Designing a minibinder against a Thioclava resolvase HTH domain-containing protein

A surface that mixes charged side chains, small nonpolar patches and an exposed loop poses an awkward problem: a binder must displace water from it without leaving buried polar groups unpaired. Such a site, near the C-terminus of a resolvase HTH domain-containing protein from Thioclava, was the target here. All structures and binding changes were computed, by a model that judged predicted interfaces, and none was measured.

Target sequence: MFGRKIDLKSIEAATKVEQARTTVYRHKAELAELKNSAPPEKEIAKALDAALDRLADRGRDALPVRGLVSPAGAPNWKPELTDADLLGLIVAVARDQVRALVIEKAEAALGSRKSMSPAERQKKVDAVKAKLLAAEIEEESLIRAAEDGGVEVLRRADADPRATLGV

Starting binder: SKAEELKEIRKELAEEFIKFFFLMNEINKEIAEEIEEIEKNGKDKKDKEEKEALEKLQEKMIRFRNKLYKEQLKILDEIDEAIKEAE

The two are predicted to dock like this:
């Protein structure tokens, strides 16, 4: 007769929960990948051009010419510009150079990442979130079964309360 | 009706329980970020002791959340039984 008992139920319960967690971690990784996806190249260019136009307008509008053209006295030019006004002025003067630099840096950051539209990304994110919640519900049922059998299994620090509270 | 009132109470209570859990998850995330910062920047004995204290705090927070979750489930189950009796 063995001098100790092996608690196979405890081992089996913990193993079942960890196996269910593999699915949870896979869907979390899928969400992270989707959140890292790139917008389509055409949408990047459109958004950049719109931002550059706004910055250039800001820079031109910030140029202080009142002291040069005011009839109130001798012409005087004292330009005091904020950092944001200075950026706008740089863009107004050297738009193509700024654009080329931003595109070059954006292309380097994109690497081989998949591109998709914001609408396509959101649709895929919603689908993976539903699968993630279903996987967390499965994990919860196994944790409850382990607890019913006297085996404590702590829920993950990032557990979704919608799976645990049943809403 | 009484059953409809109880169903509304259940919904409101579950929503509050969920909000509290998300707050606790944010706190646990902040603790994990602090631990990670110490791992990057700190290597001496004082830094190891501080990391160890934060890890113990995080475990206590998770255990507290687990205990609280069980009490919250008990409350919701009692309301569900009361709804069945009212129907």
């Amino acid at each position: 007769m063995f001098g100790r008992k092996i608690d196979l139920k405890s081992i089996e319960a913990a193993t079942k929960v960890e196996q269910a967690r593999t699915t949870v971690y896979r869907h979390k990784a899928e969400l992270a990948e989707l959140k890292n996806s790139a917008p389509p190249e055409k949408e990047i260019a459109k958004a950049l051009d719109a931002a550059l136009d706004r910055l250039a307008d800001r820079g031109r509008d910030a140029l202080p010419v009142r002291g040069l053209v005011s009839p109130a006295g001798a012409p005087n030019w004292k330009p005091e510009l904020t950092d944001a006004d200075l950026l706008g002025l740089i863009v107004a003067v050297a738009r193509d150079q700024v654009r080329a630099l931003v595109i070059e840096k954006a292309e380097a950051a994109l690497g081989s990442r998949k591109s998709m539209s914001p609408a396509e990304r959101q649709k895929k994110v919603d689908a993976v979130k539903a699968k993630l919640l279903a996987a967390e519900i499965e994990e919860e049922s196994l944790i409850r079964a382990a607890e019913d059998g006297g085996v404590e299994v702590l829920r993950r620090a990032d557990a979704d309360p919608r799976a645990t509270l049943g809403v | 009706s009484k059953a409809e009132e109880l169903k509304e109470i259940r919904k409101e209570l579950a929503e509050e329980f969920i909000k509290f859990f998300f707050l606790m998850n944010e706190i646990n995330k902040e603790i994990a970020e602090e631990i990670e910062e110490i791992e990057k920047n700190g290597k001496d004995k004082k830094d190891k002791e501080e990391k160890e204290a934060l890890e113990k705090l995080q475990e206590k927070m998770i255990r507290f959340r687990n205990k609280l979750y069980k009490e919250q489930l008990k409350i919701l189950d009692e309301i569900d039984e009361a709804i069945k009796e009212a129907e």

The helical binder had 87 residues, so every residue numbered 140 or above belongs to the target. Each mutant was made from the incumbent, the best design so far, and compared with it. The starting design could not be placed reliably on the target.

The mutant N25Y + K70F was expected to be a weaker binder than the start and was dropped. It put an aromatic ring in place of a polar side chain on each of the binder's two helices. Neither design had a dependable pose, so contacts could not explain the difference.

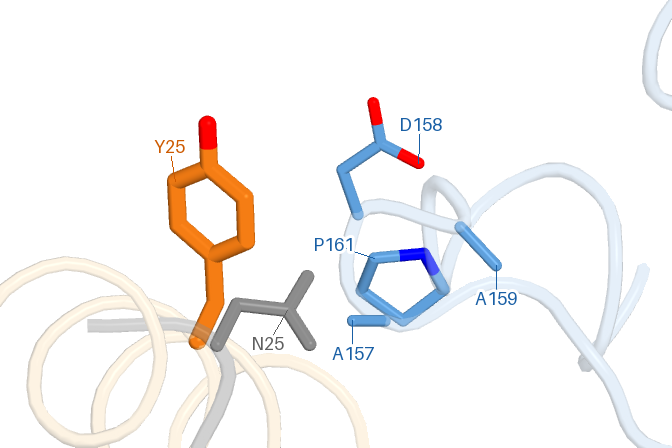
N25Y near target Ala157, Asp158, Ala159 and Pro161, with the old side chain gray, the new one orange and target residues blue. The close-ups each come from a single predicted structure, whose polar contacts are dashed; a bond that most other predictions lack is treated as absent in the text.

R63K gave an expected stronger binder, which became the incumbent. The complex now had a credible arrangement, with Lys63 on the second helix grazing target Leu154. Lysine kept the positive charge with a smaller tip, but so faint a contact hardly explained the gain.

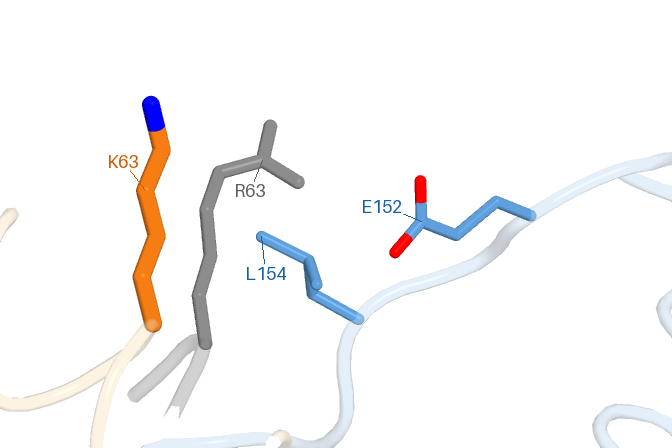
R63K beside target Glu152 and Leu154.

With R65M + N66T + L73F, the expectation was a much weaker binder, and the incumbent stayed. Arg65 had hydrogen-bonded to the target backbone at Arg156 and Ala159, Asn66 to that of Arg155, and Leu73 had brushed Arg144 and Leu165. The mutant had no reliable placement. Methionine cannot donate arginine's hydrogen bonds, so loss of grip on the loop was plausible, though no edit was isolated.

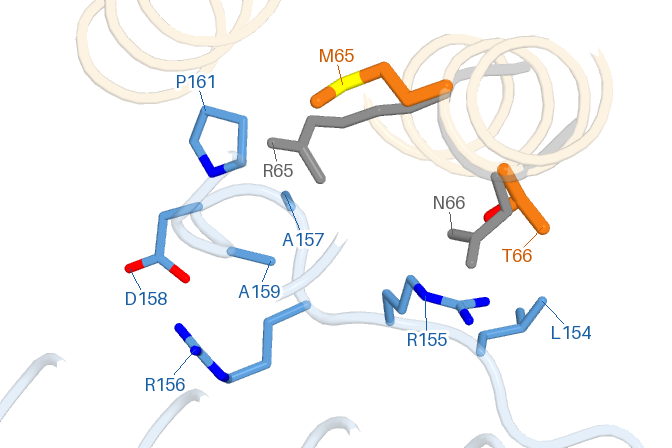
N66T and R65M along the target stretch from Leu154 to Pro161.

On the first helix, A14M + I18V + F22K was expected to be a far weaker binder and was discarded. Ala14 had lain lightly against target Val167, while Ile18 and Phe22 both rested on Pro161 and Arg162. The pose became uncertain. Crowding at position 14, or a charge replacing the ring at 22, might have been responsible.

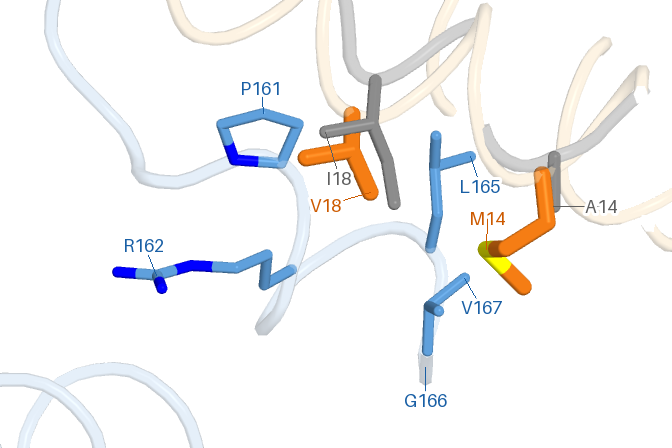
I18V and A14M laid onto the earlier pose, near target Pro161, Arg162, Leu165 and Val167.

I18M alone also yielded a much weaker binder in the prediction, and was rejected. Ile18 had nestled among target Pro161, Arg162 and Val167; with methionine, no trustworthy complex emerged. Both are nonpolar, which suggested that shape mattered, with a compact branched side chain fitting better than a long flexible one.

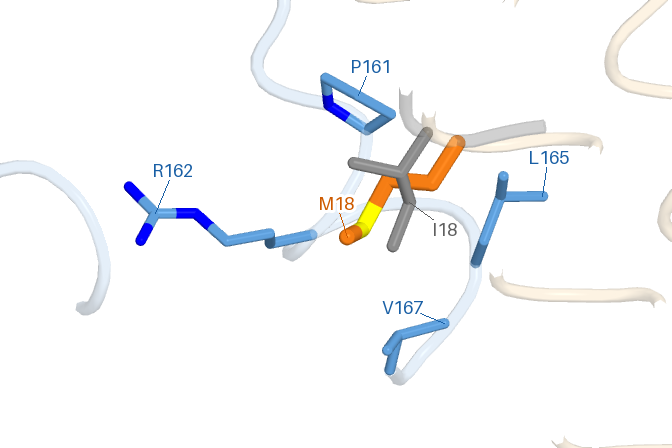
I18M among target Pro161, Arg162, Leu165 and Val167.

The mutant I18K + F22V was expected to be a far weaker binder and did not replace the incumbent. Its position on the target was unresolved. Lysine brought a positive charge to a spot that had touched target Arg162, and valine offered less surface than Phe22 had laid against Asp160, Pro161 and Arg162. Either could have hurt.

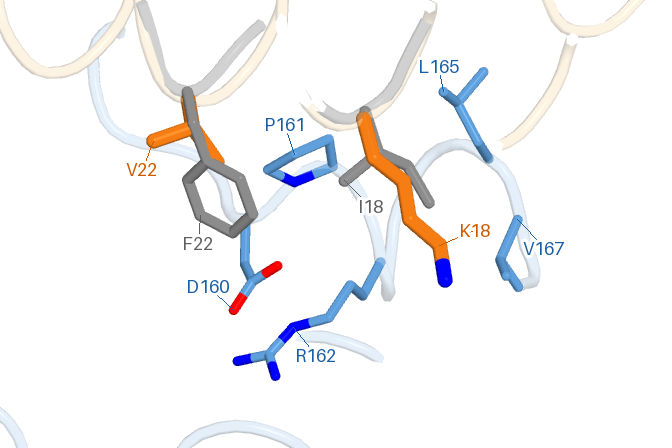
I18K and F22V laid onto the earlier pose, near target Asp160, Pro161, Arg162, Leu165 and Val167.

For K63F + Y69Q, expected binding was essentially unchanged, so the incumbent remained. Phe63 made no lasting contact. Gln69 gave up tyrosine's hydrogen bonds to target Glu140, Arg144 and Arg155, and both it and binder Phe21 were out of contact with Leu165. However, it still leaned on Arg155 and Thr164, kept the bond to the Thr164 backbone and added one to that side chain, which may have compensated.

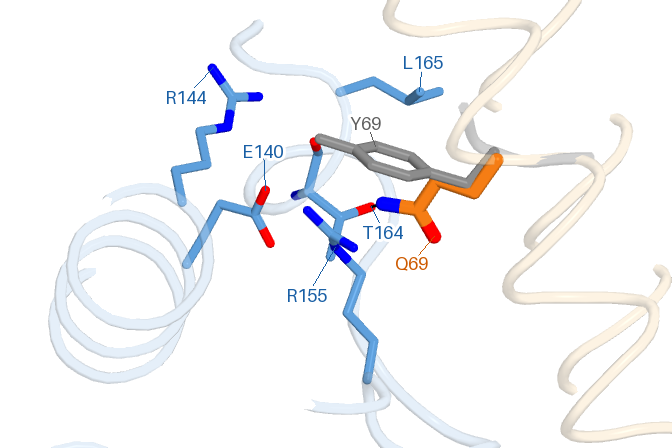
Y69Q among target Glu140, Arg144, Arg155, Thr164 and Leu165.

A weaker binder was expected from I62Q + N66E, which was set aside. Gln62 still lay against target Ala157, although binder Asn28 no longer did. Glu66 only skimmed Leu154 and Arg155 and lacked asparagine's backbone hydrogen bond. A carboxylate cannot donate to a backbone carbonyl, a possible reason for the decline.

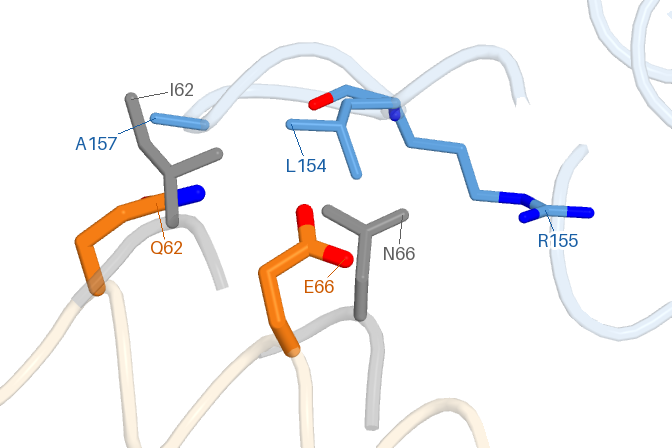
N66E and I62Q beside target Leu154, Arg155 and Ala157.

The single edit N66V was expected to make a much weaker binder and was not kept. Asn66 had fitted against target Leu154 and Arg155 while bonding to the latter's backbone; the valine mutant could not be docked convincingly. Valine has no polar side-chain group and suits helices poorly, so either a lost bond or a disturbed helix could have contributed.

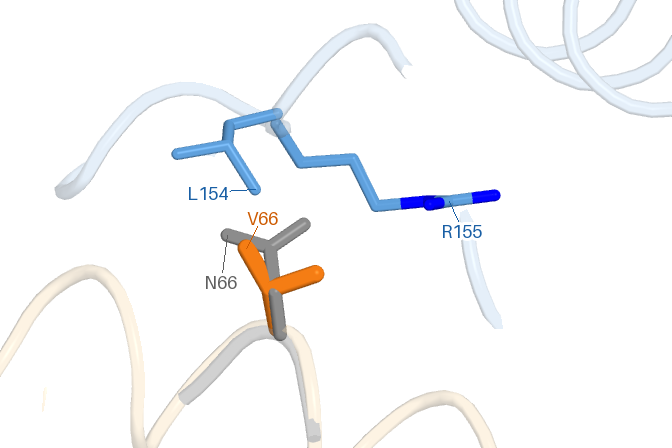
N66V laid onto the earlier pose, beside target Leu154 and Arg155.

R65K + Y69F + K70E produced what was expected to be a far weaker binder, leaving the incumbent in place. No dependable pose survived. The edits removed the guanidinium that had held the loop backbone, deleted the tyrosine hydroxyl, and reversed a charge that had formed salt bridges with target Glu147 and Glu152. Repulsion from those acids was a likely factor, though untested alone.

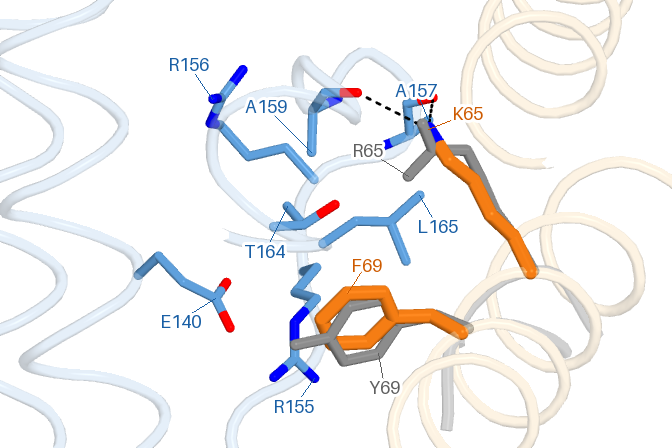
Y69F and R65K near target Glu140, Arg155, Arg156, Ala157, Ala159, Thr164 and Leu165.

The mutant I18V + I62L + L73I was expected to be a stronger binder and became the incumbent. Val18 retained isoleucine's partners, Leu62 stayed on target Ala157, and Ile73 settled against Arg144, which leucine had only brushed. Elsewhere, Arg65 gained a bond to the Arg155 backbone, and Lys63 and Lys70 pressed on Leu154 and Glu147, while the first helix shed some loop contacts. The second helix seemed better seated, although the credit could not be divided. Valine was evidently tolerated at 18, pointing to A14M or F22K in the earlier decline.

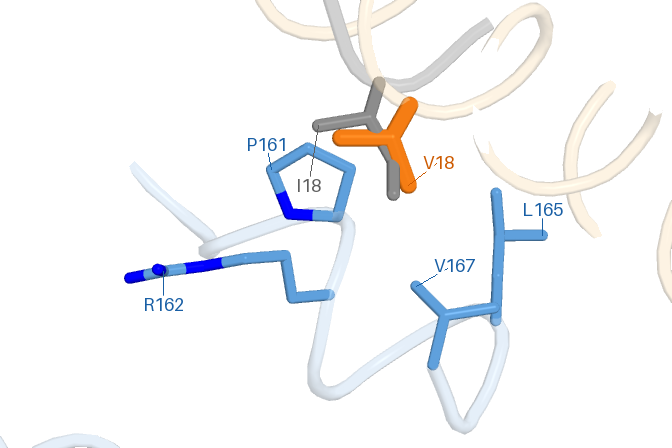
I18V among target Pro161, Arg162, Leu165 and Val167.

N66L + Y69V + L76F was expected to be a weaker binder and was dropped. The binder shifted on the target. Leu66 touched Ala157 in place of asparagine's hydrogen bonds to Glu152 and Arg155, and Val69 kept only Arg155 from a tyrosine footprint that had included Pro161, Thr164 and Leu165. Phe76 made firmer contact with Leu165, and the first helix exchanged several partners, but apparently this did not offset the losses.

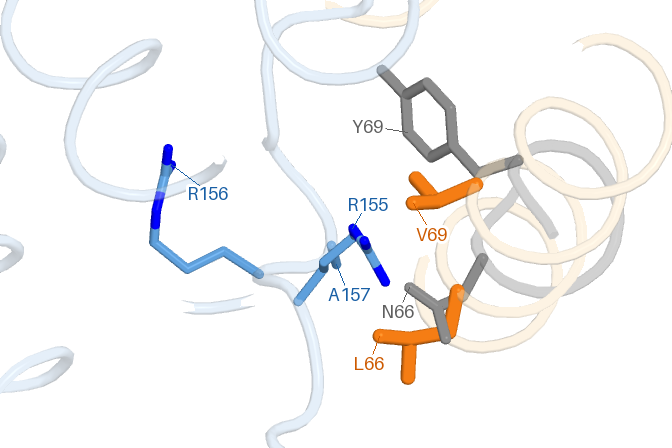
Y69V and N66L near target Arg155, Arg156 and Ala157, with the old binder laid onto the new pose.

With F17M + N28L came an expected stronger binder and a new incumbent. Met17 rested against target Leu165, which phenylalanine had hardly reached, and Leu28 grazed Ala157, where asparagine had made no steady contact. Asn66 regained its bond to the Arg155 backbone, while Lys70 lost its salt bridge to Glu147. A closer fit to these small nonpolar patches may have helped.

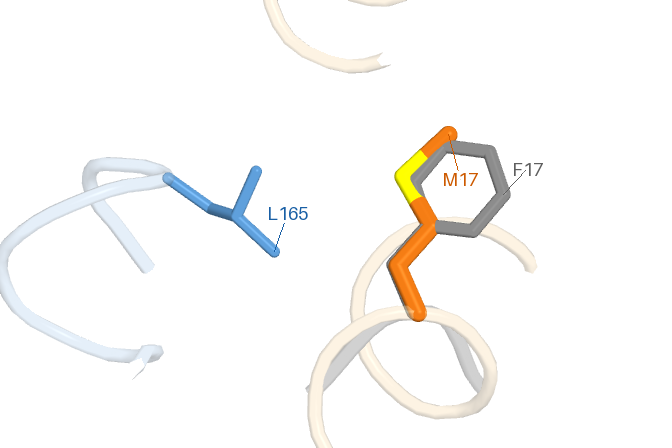
F17M beside target Leu165.

R10K + K70R was likewise expected to be a stronger binder and was carried forward. Lys10 abandoned arginine's faint contacts with the target's last residues. Arg70 formed salt bridges to both Glu147 and Glu152, where lysine had been bridging only Glu152, and Asn66 added a bond to the Val153 backbone. The broad guanidinium probably spanned the two acids better, though it was not tested alone.

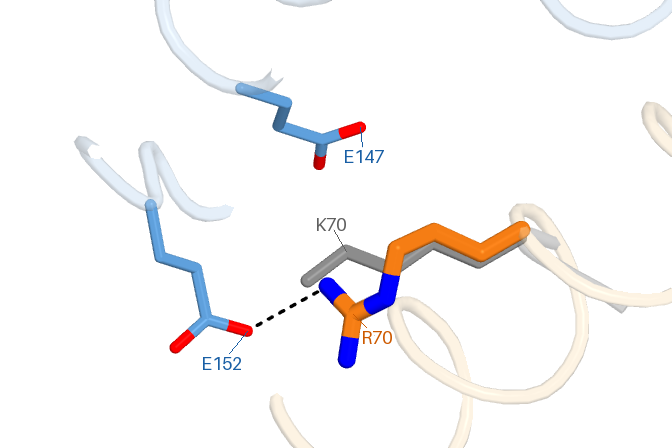
K70R beside target Glu147 and Glu152.

For R70Q + L76K, the expectation was a weaker binder, and the incumbent stood. Gln70 hydrogen-bonded to target Glu147 but, being neutral, lost both salt bridges, a plausible cost. Lys76 still lay on Leu165. Met17 left Leu165 and Asn66 lost its Val153 bond, despite added packing by Val18 and Phe22.

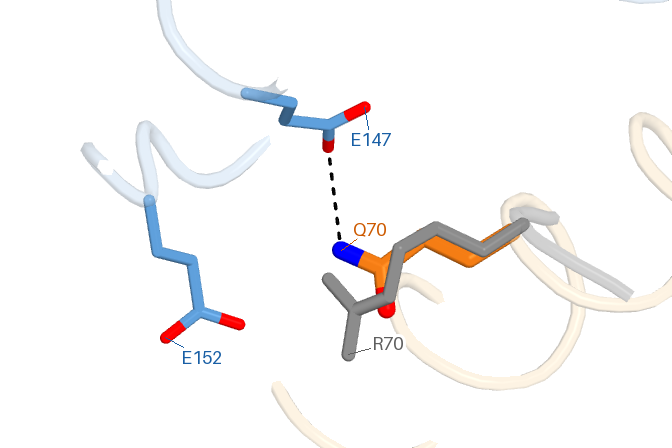
R70Q beside target Glu147 and Glu152.

The overall best design carried R10K + F17M + I18V + N28L + I62L + R63K + K70R + L73I. It had a confidently modelled interface and was expected to be a far stronger binder than the start.

Final binder: SKAEELKEIKKELAEEMVKFFFLMNEILKEIAEEIEEIEKNGKDKKDKEEKEALEKLQEKMLKFRNKLYREQIKILDEIDEAIKEAE

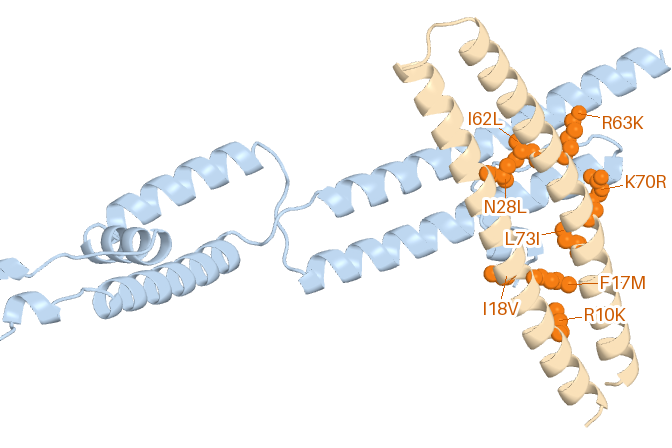
The whole final complex, with the target pale blue, the binder pale orange and side chains that differ from the start as orange spheres.

The predictions favored a second helix that met the target's loop with hydrogen bonds, from Arg65 to the backbone of Arg155 through Ala157 and from Asn66 to Glu152, Val153 and Arg155. They favored a positive side chain at 70, apparently arginine best, facing Glu147 and Glu152. Tyr69 covered Arg155, Pro161, Thr164 and Leu165, although a mutant with glutamine there held level.

Around this polar center, they favored nonpolar packing: valine or isoleucine at 18 and the rings of Phe21 and Phe22 on Pro161, Ala14 on Val167, Met17 and Leu76 on Leu165, Leu28 and Leu62 on Ala157, and Ile73 on Arg144. The clearest things to avoid were methionine at 18 and valine at 66. Combined edits also argued against other replacements for Asn66, losing Arg65 or Phe22, and removing or reversing the charge at 70.